# Fitting a minibinder to a riboflavin pathway enzyme

The surface this binder covers is made mostly of loops, where aromatic side chains lie among small polar residues and exposed backbone groups, with a few helical positions alongside. It belongs to diaminohydroxyphosphoribosylaminopyrimidine deaminase/5-amino-6-(5-phosphoribosylamino)uracil reductase, an enzyme of riboflavin biosynthesis.

Target sequence: MIDQRMVDRRWLQAAIDMSRLCPATVTAYAVGAIVVDRDGTELARGYSRETGPFLHAEQQALAKLDGIPPDLSGATMYSSLEPCTTRGSFHRTCTELIVEARIRRVVVAMREPPVFADCVGIELLGKAGIEVTVLPEFAGQVKAINAAVIATAPGARAPSTG

Starting minibinder, 92 residues long: GNKEQMEKLLSILAEKLEDLKARGVEVSENVEVVVDANGKVYVRIASEDPEDDIEIEGDANLDSEEAKEFYKSISELYKEIKGKPAKIVPPR

Predicted starting complex, target first:
Amino acid sequence: MIDQRMVDRRWLQAAIDMSRLCPATVTAYAVGAIVVDRDGTELARGYSRETGPFLHAEQQALAKLDGIPPDLSGATMYSSLEPCTTRGSFHRTCTELIVEARIRRVVVAMREPPVFADCVGIELLGKAGIEVTVLPEFAGQVKAINAAVIATAPGARAPSTG
Amino acid sequence: GNKEQMEKLLSILAEKLEDLKARGVEVSENVEVVVDANGKVYVRIASEDPEDDIEIEGDANLDSEEAKEFYKSISELYKEIKGKPAKIVPPR
Repeated sequence: MIDQRMVDRRWLQAAIDMSRLCPATVTAYAVGAIVVDRDGTELARGYSRETGPFLHAEQQALAKLDGIPPDLSGATMYSSLEPCTTRGSFHRTCTELIVEARIRRVVVAMREPPVFADCVGIELLGKAGIEVTVLPEFAGQVKAINAAVIATAPGARAPSTG
Repeated sequence: GNKEQMEKLLSILAEKLEDLKARGVEVSENVEVVVDANGKVYVRIASEDPEDDIEIEGDANLDSEEAKEFYKSISELYKEIKGKPAKIVPPR
């Protein structure tokens, strides 16, 4: 029997692999998100900018559940990066969407680096009673996929020329 | 080139920000910028009314250094009009 940590590693790797599908950019993260039910069945997946320049992976995964009234109380969302808590809108963040969907658990590879606005998605999810697991052994892949956007961010340190 | 396109976008952005300010419509200090691989630049600033959201686009394939300069120019323009600098936030 495969334990929960082994299941989580497989799905998180799949989310990271999905993030490689994102249209290339130097200004935006490449993120993949997969929603899995309590029985280990994939309900939906999404990736950054899948259907538009401002659409987030978590947002797109959840949008694919529209019109299907699934019980998400036992579901896990796997996301390659910490869900956002800041957007360029007065509208809902990915963290808020996850809370409103009543997803039980979130597994991420990496916190958002503090090179844009601060992100506190892990903290806010926890305060909403959602279990959050970070698997930092996957952070290296996420950093490599997102190296350009991290380097371009307004808070990024200039690379040494020596 | 890219500089001309960035200046065009900044001019359109200024016009839209001044219009919303004159009408008393609040806008977010968070600005989303996407530079895609197809040579497009997108800028979005949310307003308190979704119908007044600023969404503009231009034809420019900015590299990392050009994007940093564009962020700076946006922040300076926003501060000039709104009295505080914009925060550049990552779409993803």

Every structure and every effect on binding described here comes from computation, and none has been measured. Each variant is made from the best design so far, called the parent, and is compared with it. Mutations carry forward only when the variant improves on its parent.

## G1S+A46G+V89I

Problem: What happens when the binder's first residue becomes serine, loop residue 46 loses its methyl group and tail residue 89 gains one?

Solution: The combination is predicted to be harmless, leaving the parent in place. Position 1 has no lasting contact in either form. Binder G46 loses alanine's contact with target S89 but keeps the backbone hydrogen bond to target G88, which needs no side chain. I89 rests against target T86 just as valine does.

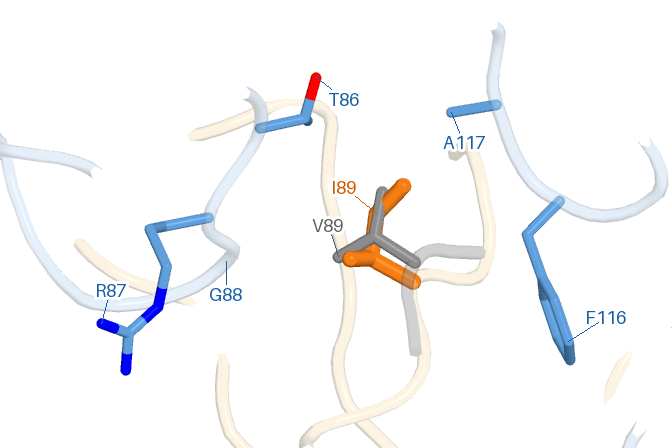
V89I near target T86, R87 and F116, with the old side chain gray, the new one orange and target residues blue. The close-ups each come from a single predicted structure, whose polar contacts are dashed; the text goes by what most predictions agree on, which may be fewer bonds.

## R92Q

Problem: The binder's last residue, R92, forms a salt bridge with target E112. How does neutral glutamine compare?

Solution: The mutation is predicted to be harmless, with no gain to carry forward. Glutamine stays against target Y29, V31 and H56 but no longer reaches L81, E82, C84 or E112. The backbone hydrogen bond between binder P91 and target Y29 also disappears. The salt bridge appears dispensable in this parent.

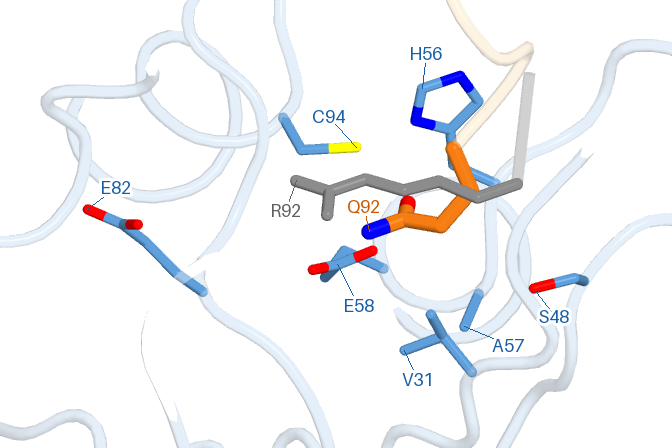
R92Q among target V31, S48, H56, E58 and E82.

## N30W

Problem: How does the design respond to a bulky tryptophan at loop position 30?

Solution: N30W is predicted to be neutral, so the parent stands. Asparagine's hydrogen bond to the backbone of target R87 gives way to contacts with target R87, G88 and A117. Binder R92 meanwhile trades a backbone hydrogen bond with target H56 for one with S48. These gains and losses may simply cancel.

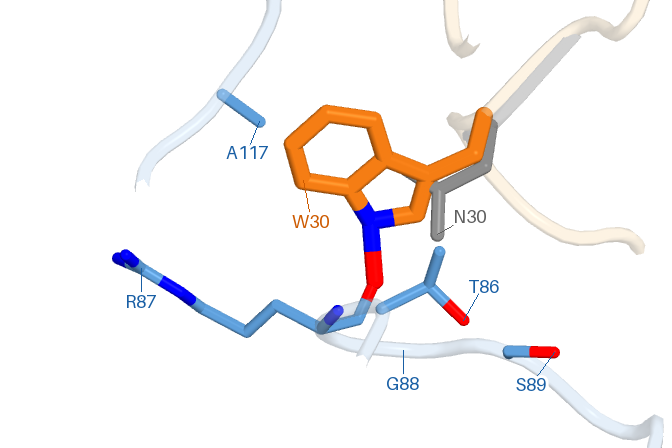
N30W beside target R87, G88 and A117.

## D63L

Problem: Binder D63 sits in a loop and only grazes target V26. What does a hydrophobic leucine do here?

Solution: It is predicted to be harmless and is not retained. Leucine finds no stable partner, and a hydrophobic group offers little without a surface to cover. Elsewhere, binder R44 no longer sits close to the similarly charged target R87, with no overall benefit.

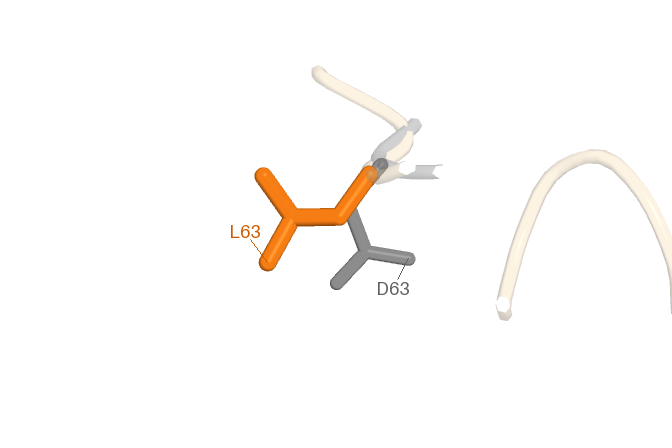
D63L, with no target residue near enough to be drawn.

## E48M+P90H+R92W

Problem: What follows from placing methionine in a binder loop, and histidine and tryptophan in the tail?

Solution: This variant is predicted to be severely harmful. The binder cannot be placed reliably, so its new contacts are unknown. In the parent, E48 touches target F90, P90 lies against target Y29 and F116, and R92 reaches in among target V31, H56 and C84. Large rings may crowd the tail's site, but no single mutation can be blamed.

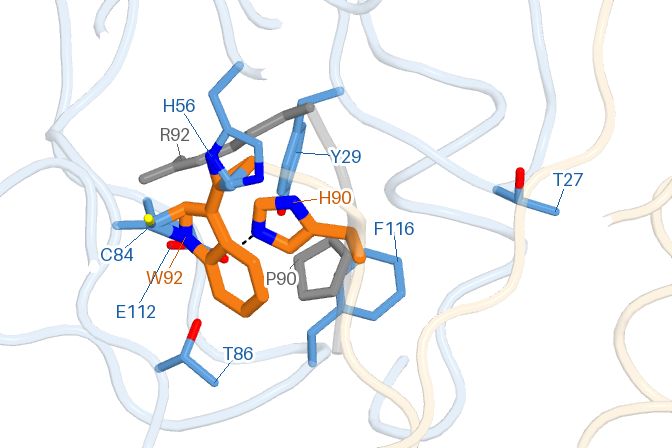
R92W and P90H with target Y29, H56, C84, E112 and F116.

## S64N+K68R+R92Q

Problem: How does R92Q fare alongside two conservative mutations in the binder's second helix?

Solution: Together they are predicted to be harmful. N64 and R68 preserve the hydrogen bonds to target T152 and the A151 backbone. Q92 touches target V31, H56 and C84 but makes no hydrogen bonds, while binder V34, Y71 and I88 lose contact with target P53, T152 and P154, respectively. Since R92Q alone is tolerated, the helix mutations or their combination with it probably account for the decline.

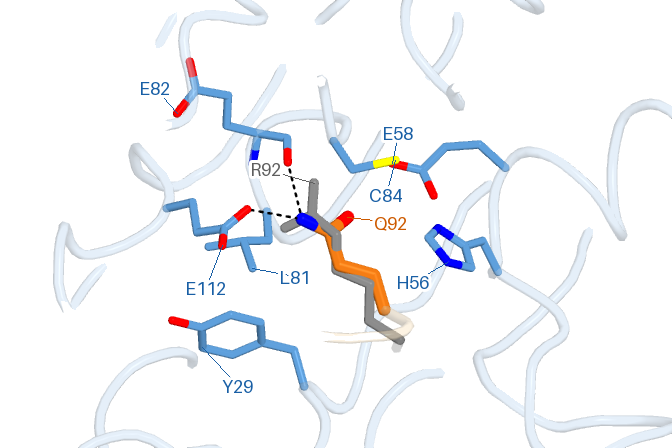
R92Q near target Y29, H56, C84 and E112.

## E32I+S47D+K68E

Problem: The binder's first strand loses a negative charge, a loop gains one, and a charge on the second helix reverses. What is the result?

Solution: The set is predicted to be very harmful, and no dependable binding arrangement emerges. In the parent, E32 meets target F54 and G88, S47 skims target F90, and K68 hydrogen-bonds to the backbone of target A151. Glutamate cannot donate that bond, though this is only one possible cause.

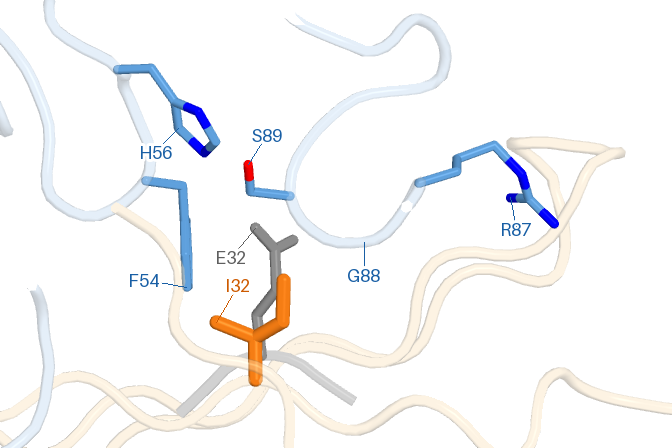
E32I near target F54, R87, G88 and S89.

## K68L+I88V+P91Y

Problem: What if helix residue 68 becomes leucine while the tail takes valine at 88 and tyrosine at 91?

Solution: These mutations are predicted to be strongly harmful, leaving the binder's position uncertain. The parent's K68 contacts target A151 and T152, and its I88 touches target P154. Its P91 fits against target A28 and F54 while pairing backbones with Y29. Losing proline's rigidity could unsettle the tail, but that effect is not isolated.

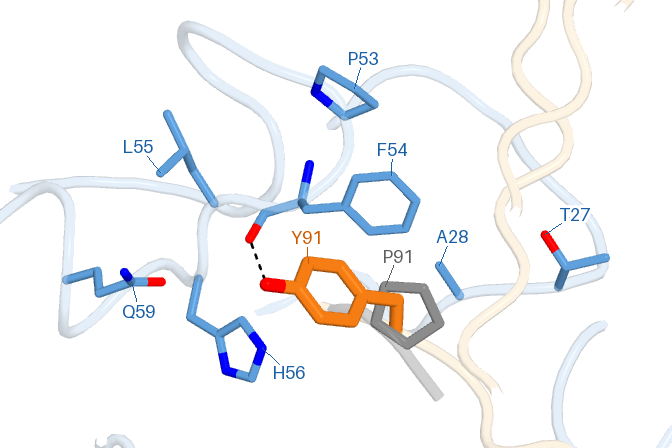
P91Y with target T27, A28, F54 and H56.

## P50L+P91D+R92N

Problem: How does the binder do with leucine at loop position 50 and short polar residues ending its tail?

Solution: The variant is predicted to be harmful. L50 makes fuller contact with target H91. D91 keeps the backbone bond to target Y29 and adds a hydrogen bond to H56, but gives up proline's contacts with A28 and F54. N92 retains only target V31 and H56, and binder N30 loses its bond to target R87. Poorer packing along the tail plausibly outweighs the gains.

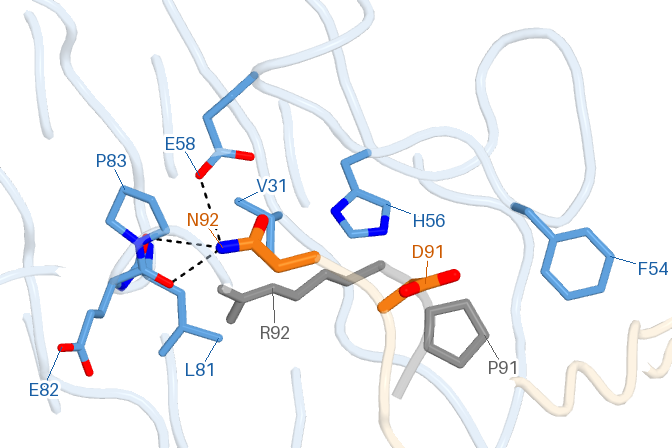
R92N and P91D among target V31, F54, H56 and E58.

## E26M

Problem: Does it matter whether binder loop position 26 holds glutamate or methionine?

Solution: The swap is predicted to be harmless, and the starting design remains the parent. Both side chains merely brush target F90, so methionine probably buries little surface. Binder Y71 loses contact with target T27 at no evident cost.

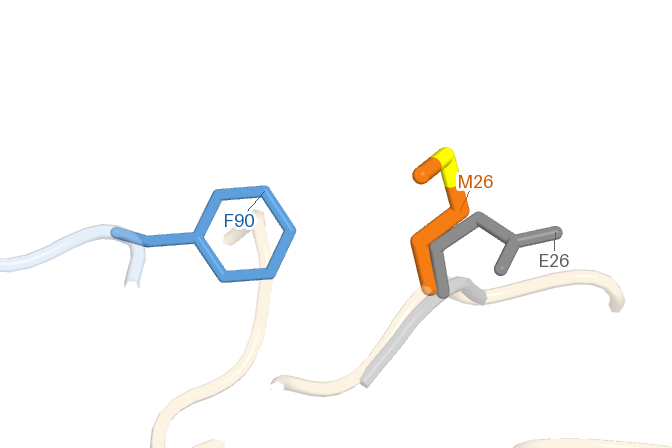
E26M beside target F90.

## R44M+A67V+P90A

Problem: What comes of methionine in the binder's second strand, valine in its second helix and alanine in its tail?

Solution: The trio is predicted to be helpful, and this variant becomes the parent. M44 keeps the contact with target F54, adds S89 and removes a positive charge near target R87. V67 settles against target V26, T27 and T152, which alanine hardly reaches. A90 maintains proline's contacts with target Y29 and F116.

New hydrogen bonds join binder E32 and I45 to the backbone of target G88, and binder I88 to that of target A117. Binder N30 and K68 lose their hydrogen bonds, and Y71 leaves target T27. Less repulsion, fuller packing and a more adaptable tail could all contribute, but their shares cannot be separated.

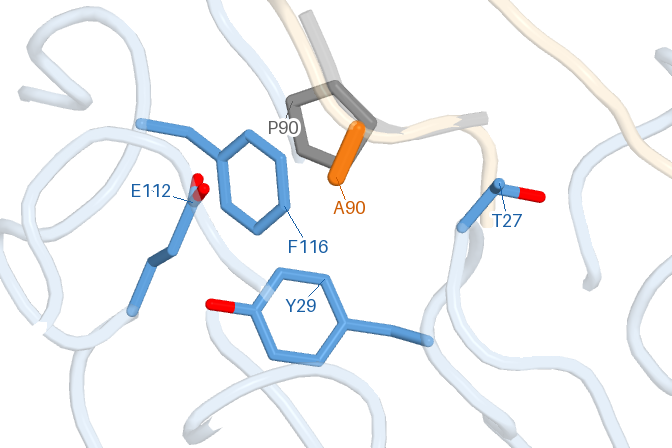
P90A with target T27, Y29, E112 and F116.

## S47A

Problem: In the new parent, loop residue S47 lightly touches target H91. What does removing its hydroxyl do?

Solution: S47A is predicted to be neutral and is left behind. Alanine has no persistent target contact. Binder N30 regains its bond to target R87, while I45 loses its bond to target G88, and P50 and D53 lose interactions with target H91. This edge of the interface seems to tolerate some rearrangement.

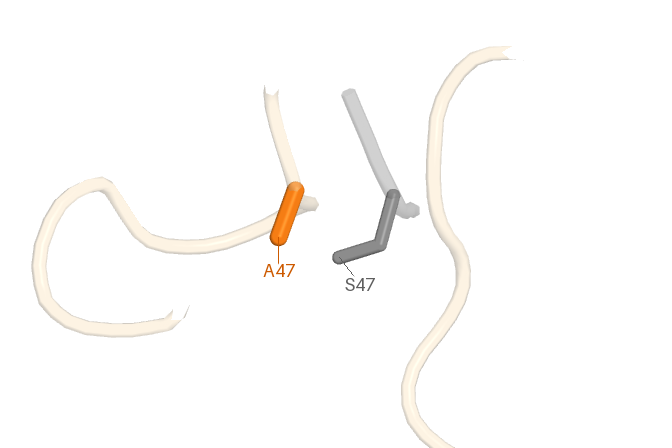
S47A, with no target residue within drawing range.

## P50E

Problem: What happens when the rigid proline at binder loop position 50 becomes a flexible, charged glutamate?

Solution: The mutation is predicted to be harmless, so proline stays. Either residue lies against target H91, which suggests that this contact does not depend on proline's ring.

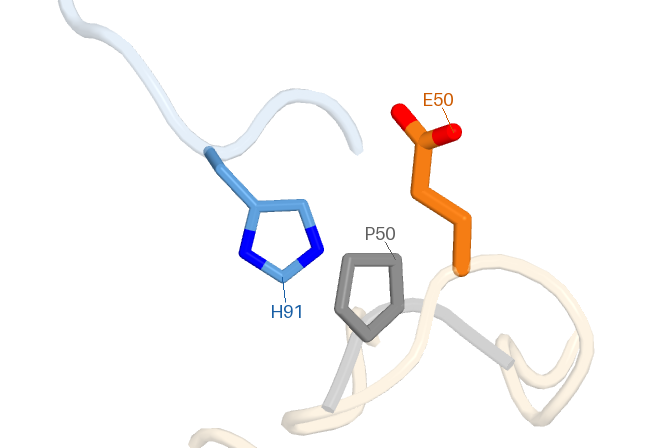
P50E beside target H91.

## R92Q with M44, V67 and A90

Problem: How does a terminal glutamine compare with arginine in the current parent?

Solution: Here R92Q is predicted to be helpful, and it is carried forward. Glutamine gives up the salt bridge to target E112 and the contacts from L81 to C84, but stays against Y29, V31 and H56. It hydrogen-bonds to target S48, H56, E58 and the A57 backbone, while its own backbone bonds to target R49. Binder P91 gains contacts with target T27 and F116, and N30 with target T86, although E32 leaves target F54.

An amide both donates and accepts hydrogen bonds, which suits this polar site. Because the same mutation is neutral in the starting design, the intervening mutations, perhaps nearby P90A, seem to let glutamine sit more favorably.

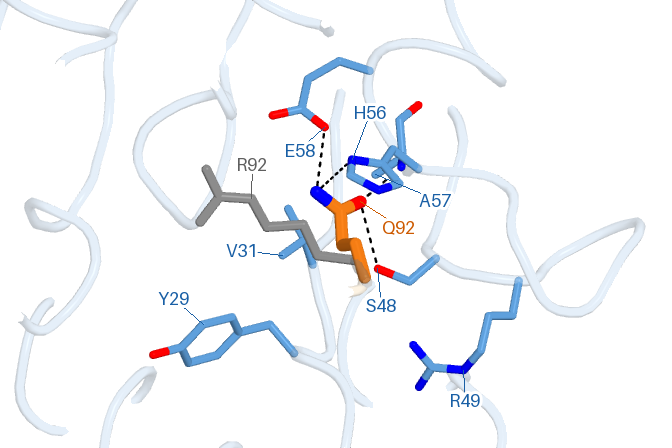
R92Q among target Y29, S48, R49, H56, A57 and E58.

## V33A+P50Q+K87V

Problem: What is the effect of a smaller residue in the first strand, glutamine in a loop and valine at the start of the tail?

Solution: The combination is predicted to be harmful. A33 stays at the fringe of target T27, Q50 still meets target H91, and V87 engages target A117 more fully. Binder E32 and A37 regain contacts with target F54 and A24. However, N30 and D53 lose packing against target T86 and H91, and S64 loses its hydrogen bond to target T152. These mixed changes do not clearly explain the result.

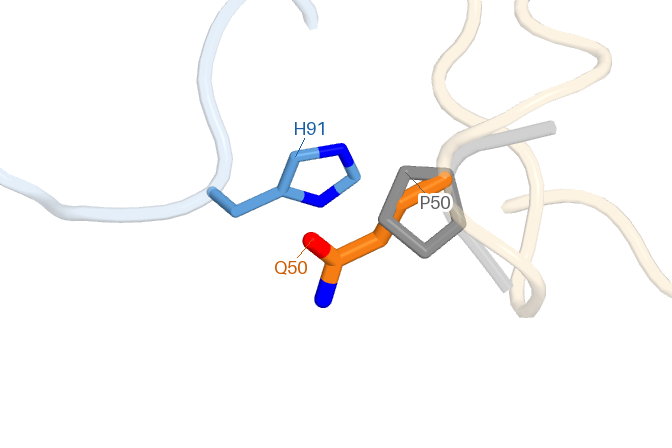
P50Q next to target H91.

## V89F

Problem: Binder tail residue V89 lies against target T86, R87 and A117. How does phenylalanine fare there?

Solution: This single mutation is predicted to be severely harmful. F89 keeps target T86 and A117 but loses R87, and binder E32 loses its hydrogen bonds to target G88 and S89. Isoleucine is tolerated here in an earlier variant, so the larger ring may be too bulky to let the neighboring strand sit against this target loop.

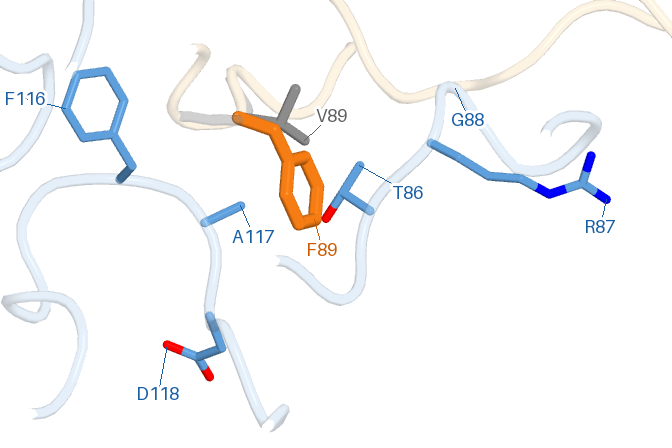
V89F near target T86, R87, G88 and A117.

## M44H+A90F+Q92R

Problem: What happens with histidine at strand position 44, phenylalanine at tail position 90 and arginine back at the terminus?

Solution: The variant is predicted to be very harmful. H44 keeps methionine's partners, target F54 and S89. F90 holds target F116 but leaves Y29 for V149, A153 and P154. R92 recovers the salt bridge to target E112 at the expense of most of glutamine's hydrogen bonds, and binder S64 loses hold of target T152. Reversing a helpful mutation probably costs something, and F90 may disturb the nearby helix contact, but neither effect is tested alone here.

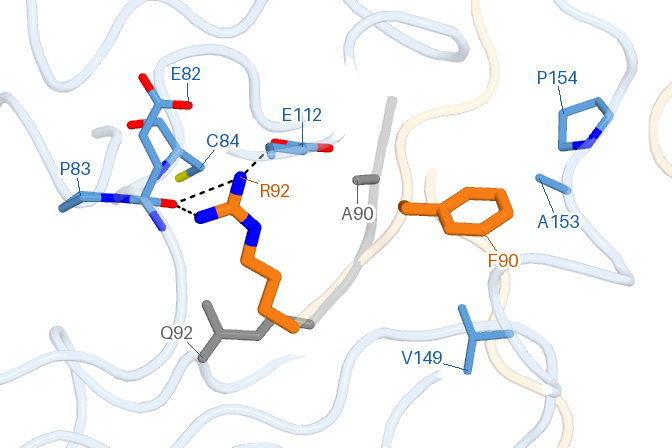
Q92R and A90F with target E82, C84, E112, V149 and P154.

## The design with R44M+A67V+P90A+R92Q

The best design carries these four mutations, which together are predicted to be strongly helpful relative to the start. Its interface is modelled with confidence.

Final sequence: GNKEQMEKLLSILAEKLEDLKARGVEVSENVEVVVDANGKVYVMIASEDPEDDIEIEGDANLDSEEVKEFYKSISELYKEIKGKPAKIVAPQ

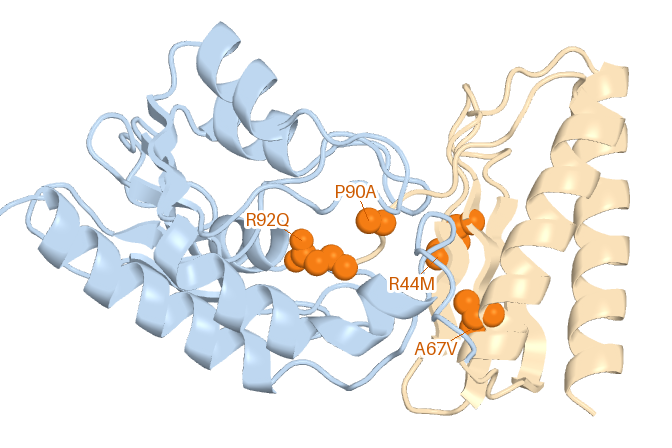
The whole final complex, with the target pale blue, the binder pale orange and side chains that differ from the start as orange spheres.

## What this target wants from a binder

The predictions favor a closely fitted tail at binder positions 88 to 92. I88 covers target F116 and P154, a modest branched side chain at 89 meets target T86 and A117, and a small residue at 90 lies against target Y29 and F116. P91 pairs its backbone with target Y29. With M44, V67 and A90 present, the preferred terminus is glutamine, bonding to target S48, H56 and E58.

Beyond the tail, the favored design covers target F54 with binder V34, Y42 and an uncharged M44. Binder E32 hydrogen-bonds to target G88 and S89, and the backbone of binder V35 to target T25 and T27. On the second helix, polar S64 and hydrophobic V67 meet target T152, while Y71 lies against target P154.

The predictions argue against phenylalanine at binder position 89. Rings larger than proline's at 90, and replacements of E32, K68 or P91, also deserve caution, although that evidence comes only from combined mutations. Single mutations at peripheral positions 26, 47, 50 and 63 make little predicted difference.